# Substitutions in a Nanobody Directed at Ribonucleoside-Diphosphate Reductase

## The starting design

The starting design was a nanobody (VHH) of 117 residues, which the model could not place on its target with confidence. That target was a ribonucleoside-diphosphate reductase, or possibly one domain of it, from the Patescibacteria group. Nothing was assayed: all structures and effects on binding were computed.

Target sequence: MQNPIELTRRRLPDERKGFIHRFQIEGGHKGYITVGIYEDGTPGELFIVMSKGGSTLSGLMDTIAVSVSMLLQHGVPLKLLVKKFANTRFEPFGQTSNLCIPEATSISDYIFRWLGMKFLSLEELTEIGVLTKCHQCEKVIVGENTSYTCIACLSH

Starting nanobody: QVQLQESGGGLVQAGGSLRLSCKASGITFSKYAMTWYRQAPGKERELVALIASSGSTATVDSVKGRFTISRDNVQNTVYLEMNNLKPEDTAVYYCNARRSGYVVEYWGQGTQVTVSS

Predicted starting complex, target first:
Amino acid sequence: MQNPIELTRRRLPDERKGFIHRFQIEGGHKGYITVGIYEDGTPGELFIVMSKGGSTLSGLMDTIAVSVSMLLQHGVPLKLLVKKFANTRFEPFGQTSNLCIPEATSISDYIFRWLGMKFLSLEELTEIGVLTKCHQCEKVIVGENTSYTCIACLSH
Amino acid sequence: QVQLQESGGGLVQAGGSLRLSCKASGITFSKYAMTWYRQAPGKERELVALIASSGSTATVDSVKGRFTISRDNVQNTVYLEMNNLKPEDTAVYYCNARRSGYVVEYWGQGTQVTVSS
Repeated sequence: MQNPIELTRRRLPDERKGFIHRFQIEGGHKGYITVGIYEDGTPGELFIVMSKGGSTLSGLMDTIAVSVSMLLQHGVPLKLLVKKFANTRFEPFGQTSNLCIPEATSISDYIFRWLGMKFLSLEELTEIGVLTKCHQCEKVIVGENTSYTCIACLSH
Repeated sequence: QVQLQESGGGLVQAGGSLRLSCKASGITFSKYAMTWYRQAPGKERELVALIASSGSTATVDSVKGRFTISRDNVQNTVYLEMNNLKPEDTAVYYCNARRSGYVVEYWGQGTQVTVSS
């Protein structure tokens, strides 16, 4: 017999640090990704704020953000989420304003590629098969805790 | 009962300044991300600025350098400082509150900003 599975939620503190990332996907789809982090620098919450407020897309993005936040706070590894949701295909899709993610096959694809780049190591991204190359220098783009090869190109 | 009450709108000449306020009641304000949207006649409601519960801020390119969002968690109030106003800033400005981990969204009634040439 299996023992029941019991999940323990790790909430973020009332005062928290985080990142805000602006994005734009072809077709006028603009927004911001905000990520709250724990004191150890790992992500624990996600918001997605679309430029067009009160839309169906905005409501669906809220639902995705809440679902991801709950999963992260219950110990689901980010790399599993990136593996599942990167490369998904649905509208809106197309070129993006981020040279490190020049095309996205969906808003989901963009969000999870960005999260992967920001928080996963090169080893983790290689393991799950989610890698992005810079159009300018052809180097593999990696997250914050490793070299930002593409960001270095953009900064210069 | 959750309420978001905007204030500080009005008529101002181009180049002028206004400070919008949005006072929240009925929520644990410090846990909410606060956002200003605006809607001009005949247009869709669009993002202007946001401030996360962490205090991190962002503004859209059209108002960058002119508008500043801030919050006071003691007074349960979010502010939008608007400088160097232009006629294209004329709109109803709405306050919006969202909370991490919940699919919940609250809107204020809006405050009119009119910028004359």

Residues are numbered sequentially along each chain, without an antibody numbering scheme. All substitutions were made in the binder, each variant being built on the running best.

## S100T

Against the starting design, the S100T variant tied on predicted affinity. Threonine added a methyl group in CDR3 while preserving the hydroxyl. Neither design had a reliable pose, so the comparison revealed little about this position, and serine was kept.

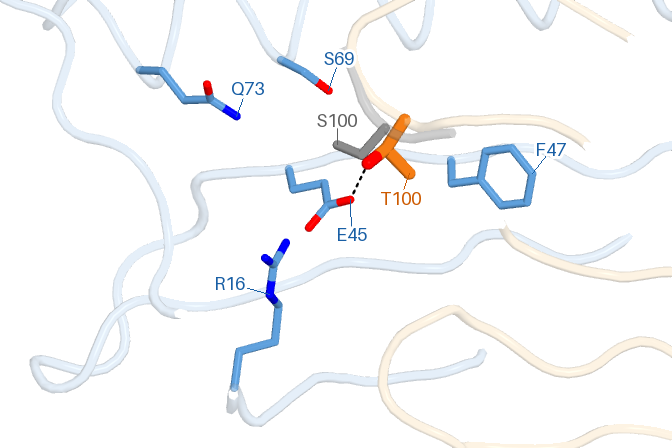
S100T near target E45 and F47, with the old side chain in gray, the new one in orange and target residues in blue. Dashes in these pictures mark polar contacts in a single prediction; the text goes by what most predictions agree on, which may be fewer bonds.

## G101L

With G101L, the binder was predicted to bind far better. A well-defined pose emerged, with the new CDR3 leucine resting against target R9 and the helical residues M70 and Q73. Glycine has no side chain to bury, so leucine probably supplied a missing hydrophobic anchor. This variant became the running best.

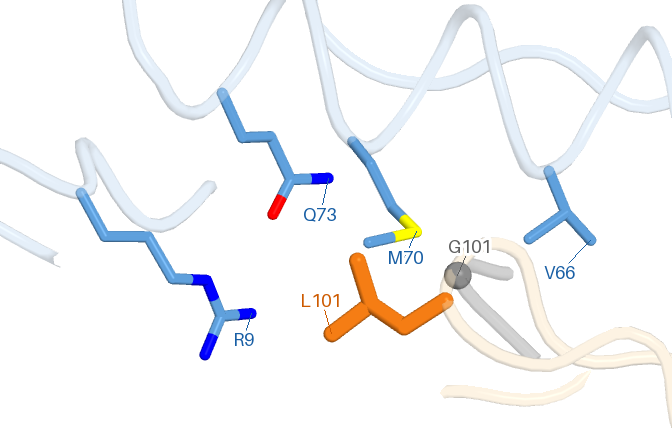
G101L with target R9, V66, M70 and Q73.

## L50R, S53T and S56T

The computed verdict on L50R, S53T and S56T was a large loss of affinity. In the running best, these CDR2 residues met the target's strands: L50 lay against Y32 and V49, S53 hydrogen-bonded to E45, and S56 touched I20. The variant had no dependable pose and was discarded. Placing a charged arginine on a largely nonpolar surface was a plausible cause, although the threonines could also have contributed.

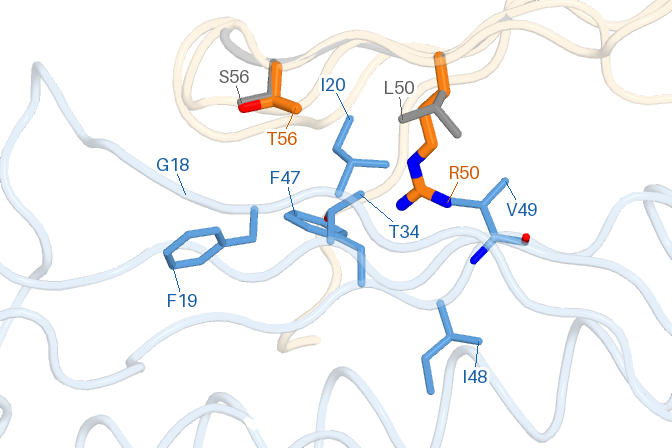
L50R and S56T, overlaid on the earlier design's pose, near target I20, T34, F47 and V49.

## A52S, Y102F and V103I

The variant combining A52S, Y102F and V103I lost to the running best on predicted affinity. In CDR2, alanine 52 had packed against target T34, whereas the more polar serine only grazed it. In CDR3, position 102 remained marginal to target V66, and isoleucine 103 met target T63 and V66 as valine had. The weakened T34 contact offered one explanation, but no substitution was tested alone, and none was kept.

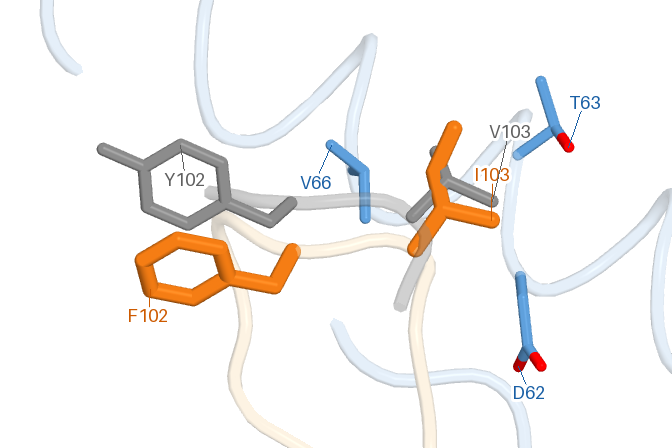
V103I and Y102F beside target D62, T63 and V66.

## T59S, S100P and Y102M

Carrying T59S, S100P and Y102M, the binder was expected to bind far worse. Position 59 in CDR2 retained its backbone hydrogen bond to target Y32, and position 102 still only brushed target V66. Proline 100 preserved the packing against target E45 and F47 but lacked serine's hydrogen bond to E45.

Elsewhere, binder V103 reached target D62, while binder A52 left target T34 and framework R45 lost its backbone pairing with target G53. The running best stood.

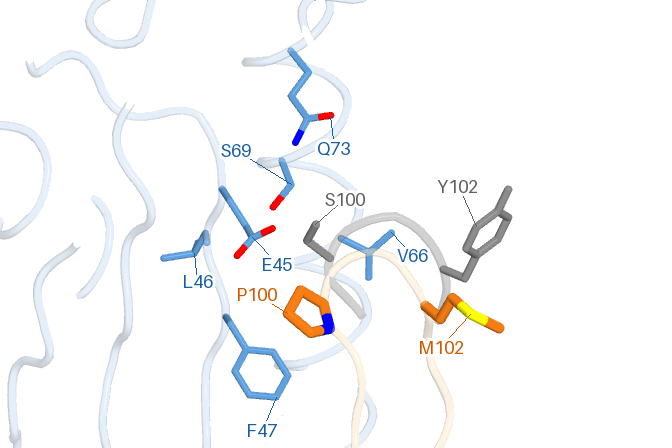
S100P and Y102M with target E45, F47 and V66.

## S100P

For S100P alone, the prediction was a large drop in affinity, showing that proline was sufficient for a loss like the preceding one. The bonds to target E45 and G53 disappeared again, as did the packing of binder A52. Neither a new hydrogen bond from binder R98 to the backbone of target I48 nor the separation of binder K31 from the like-charged target R11 compensated.

Proline cannot donate a hydrogen bond and restricts the backbone, so it probably both removed a polar contact and shifted the binder. Serine was retained.

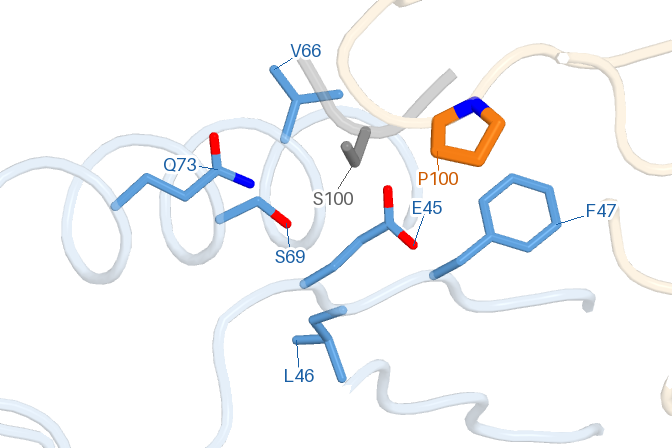
S100P beside target E45, L46 and F47.

## R98G

Against the running best, the R98G variant lost heavily on modelled affinity. This CDR3 arginine had packed against target F47 and D62 and formed a salt bridge with the latter. With glycine, the model could no longer settle on a pose. Arginine, which was kept, apparently suited the site by combining a long stalk for packing with a positive tip for the carboxylate.

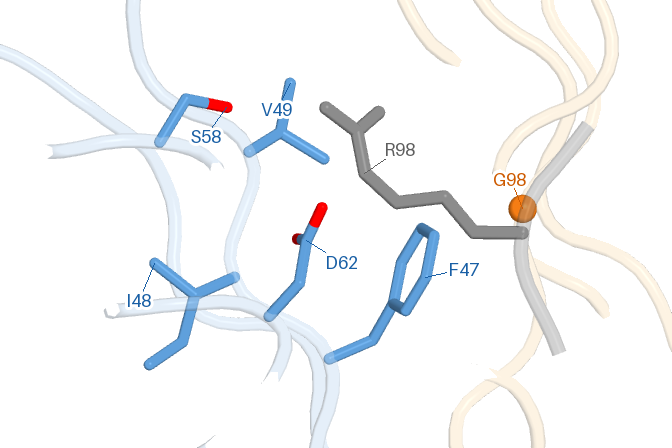
R98G with target F47, V49 and D62.

## T59K

As for T59K, the binder was predicted to bind worse. Both threonine and lysine made the backbone hydrogen bond to target Y32, so the contacts did not explain the loss. Threonine stayed.

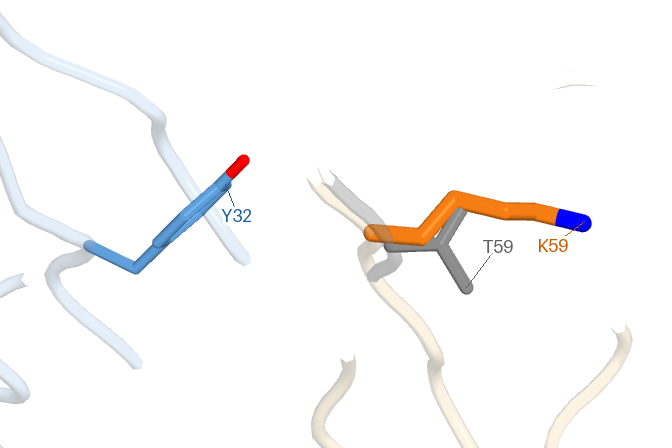
T59K beside target Y32.

## S56F

The model read S56F as a large loss of affinity. Serine had touched only target I20, whereas phenylalanine spread across target G18, F19, I20 and T34. However, binder A52 and S54 lost their packing against target T34 and K17, respectively, and the framework pairing with target G53 broke. The ring probably gained its contacts by displacing the rest of the binder, and it was not carried forward.

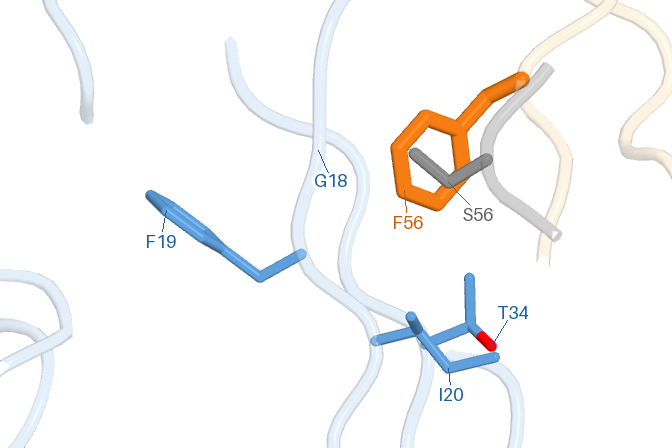
S56F with target G18, F19, I20 and T34.

## T35F, L50W and A58D

Together, T35F, L50W and A58D lost to the running best on computed affinity. In CDR1, phenylalanine 35 packed against target F47 and V49, where threonine had only skimmed V49. Tryptophan 50 extended leucine's contacts to target I20, T34 and F47. In CDR2, aspartate 58 gave up alanine's contact with target I20 but formed a salt bridge with target R22 and a hydrogen bond to target Y32.

In the framework, R45 lost its pairing with target G53, L47 left target V49, and K64 approached the like-charged target R22. The added bulk may have disturbed the overall fit, though individual effects could not be separated. All three were dropped.

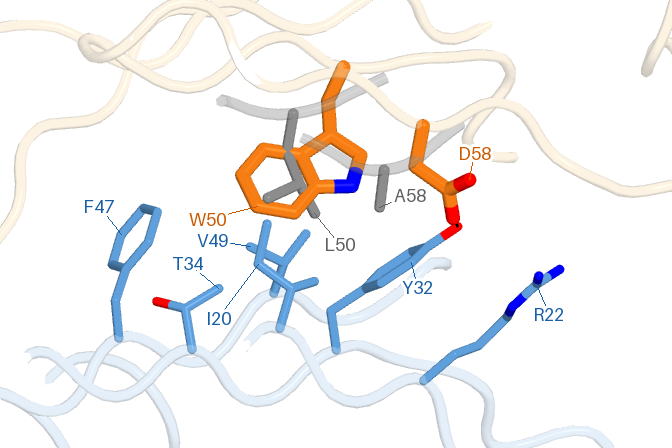
L50W and A58D with target I20, R22, Y32, T34, F47 and V49.

## A33M

With A33M, the binder was expected to bind better. This CDR1 alanine had touched only target F47, while methionine also reached target T34 and V49. Its flexible, nonpolar chain probably filled space over the strands. That appeared to outweigh the loss of a hydrogen bond from binder Y37 to the backbone of target M50, and of packing by binder A52 and R98 against target T34 and D62, respectively. The variant became the running best.

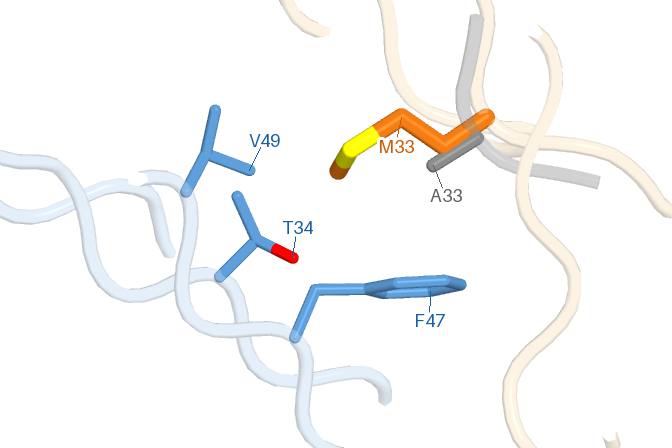
A33M with target T34, F47 and V49.

## S56T, R98Y and S100A

The prediction for S56T, R98Y and S100A was a steep fall in affinity. Serine 56 had rested on target I20, arginine 98 had paired with target D62, and serine 100 had hydrogen-bonded to target E45. The variant had no reliable pose and was set aside. Tyrosine lacks the positive charge and alanine the hydroxyl, so the result was consistent with the earlier losses at positions 98 and 100, without isolating either.

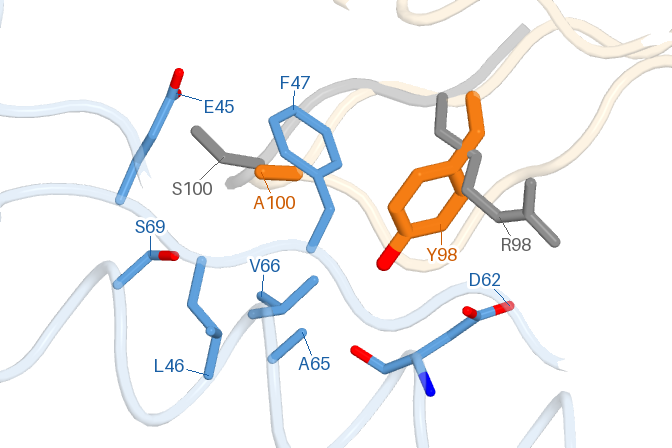
S100A and R98Y near target E45, F47 and D62.

## S53P

Against the running best, the S53P variant won on predicted affinity and was carried forward. By this stage, serine 53 made only glancing contact with target R16 and E45. Proline packed against target F47, while binder L50 gained target I20 and binder A52 regained target T34. The ring may have both added nonpolar contact and steadied CDR2. Unlike at position 100, it displaced no existing hydrogen bond to the target.

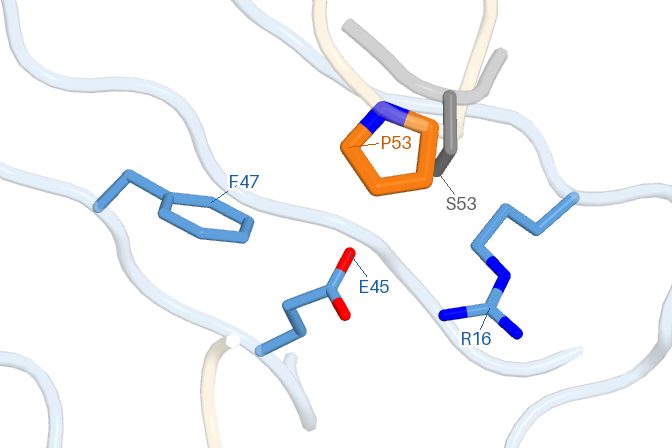
S53P with target R16, E45 and F47.

## S54A

With S54A, the binder was modelled as binding about as well as before. Either side chain at this CDR2 position lay against the target's loop residues R16 and K17, suggesting that the hydroxyl mattered little. Binder R98 lost its packing against target F47 without evident cost. The running best was unchanged.

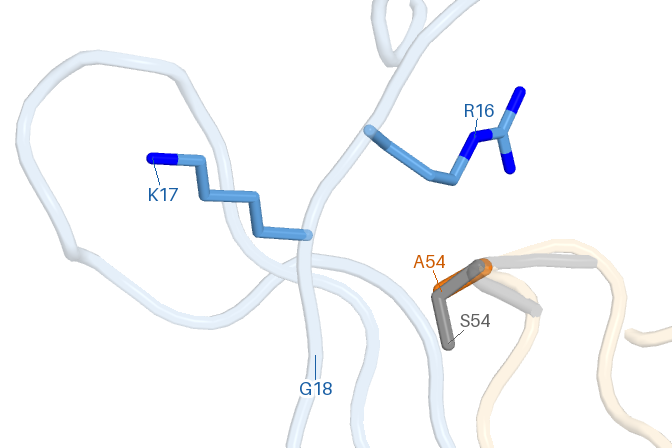
S54A beside target R16, K17 and G18.

## T57S, L101W and Y102E

For T57S, L101W and Y102E, the computed outcome was a gain in affinity. Tryptophan 101 kept leucine's contacts with target R9, M70 and Q73 and exchanged target S69 for H74. Position 57 in CDR2 remained peripheral to target I20, as did position 102 to target V66. Binder S56 gained a hydrogen bond to the backbone of target G18, while binder R98 left target F47.

The broad indole may have covered the helical surface better, but its contribution was not isolated. All three substitutions were kept.

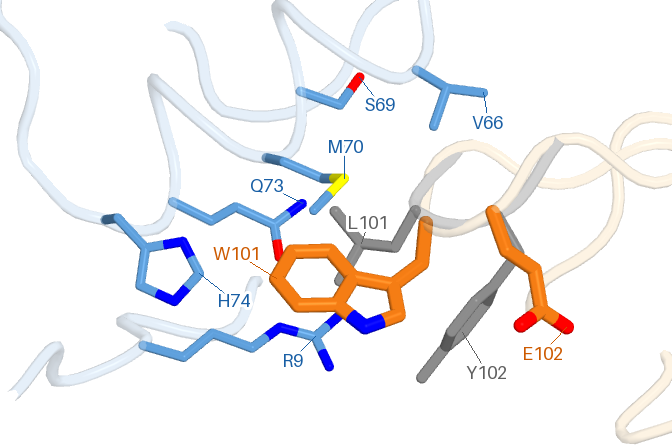
L101W and Y102E with target R9, V66, M70, Q73 and H74.

## The final design

The best design overall differed from the start by A33M, S53P, T57S, G101W and Y102E. It had a confident pose and far better predicted affinity.

Final nanobody: QVQLQESGGGLVQAGGSLRLSCKASGITFSKYMMTWYRQAPGKERELVALIAPSGSSATVDSVKGRFTISRDNVQNTVYLEMNNLKPEDTAVYYCNARRSWEVVEYWGQGTQVTVSS

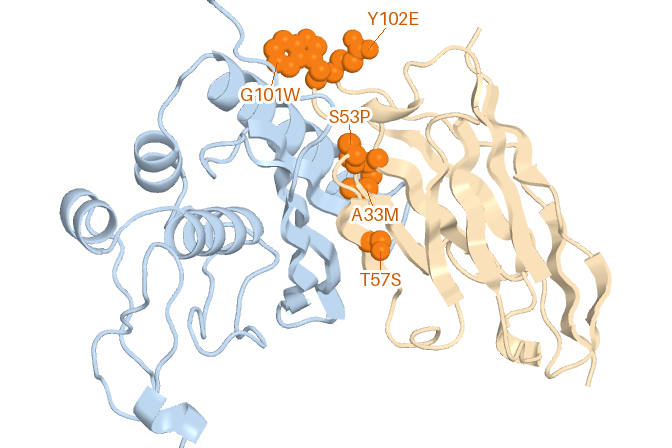
The final complex, with the target in pale blue, the binder in pale orange and side chains that differ from the start as orange spheres.

## What this target wants from a binder

At the target's helical surface, the predictions favored a large hydrophobic side chain at binder position 101, against target M70, Q73 and nearby R9, with binder V103 resting on target T63 and V66. They also favored arginine at 98, paired with target D62, and serine at 100, hydrogen-bonded to target E45.

Over the target's strands, they favored nonpolar side chains of moderate size: methionine at 33 and proline at 53 against target F47, with leucine at 50 retained against target I20, Y32 and V49. Position 56 did best with a small serine, while position 54 accepted serine or alanine. The binder's framework completed the interface, with E44 and D61 forming salt bridges to target K52 and R22, and R45 and L47 pairing with the backbone of target G53 and S51.

The predictions argued against removing the arginine at 98, and against proline at 100, phenylalanine at 56 or lysine at 59. Added contacts did not guarantee a gain: every variant that stayed docked but broke the pairing with target G53 was predicted to bind worse.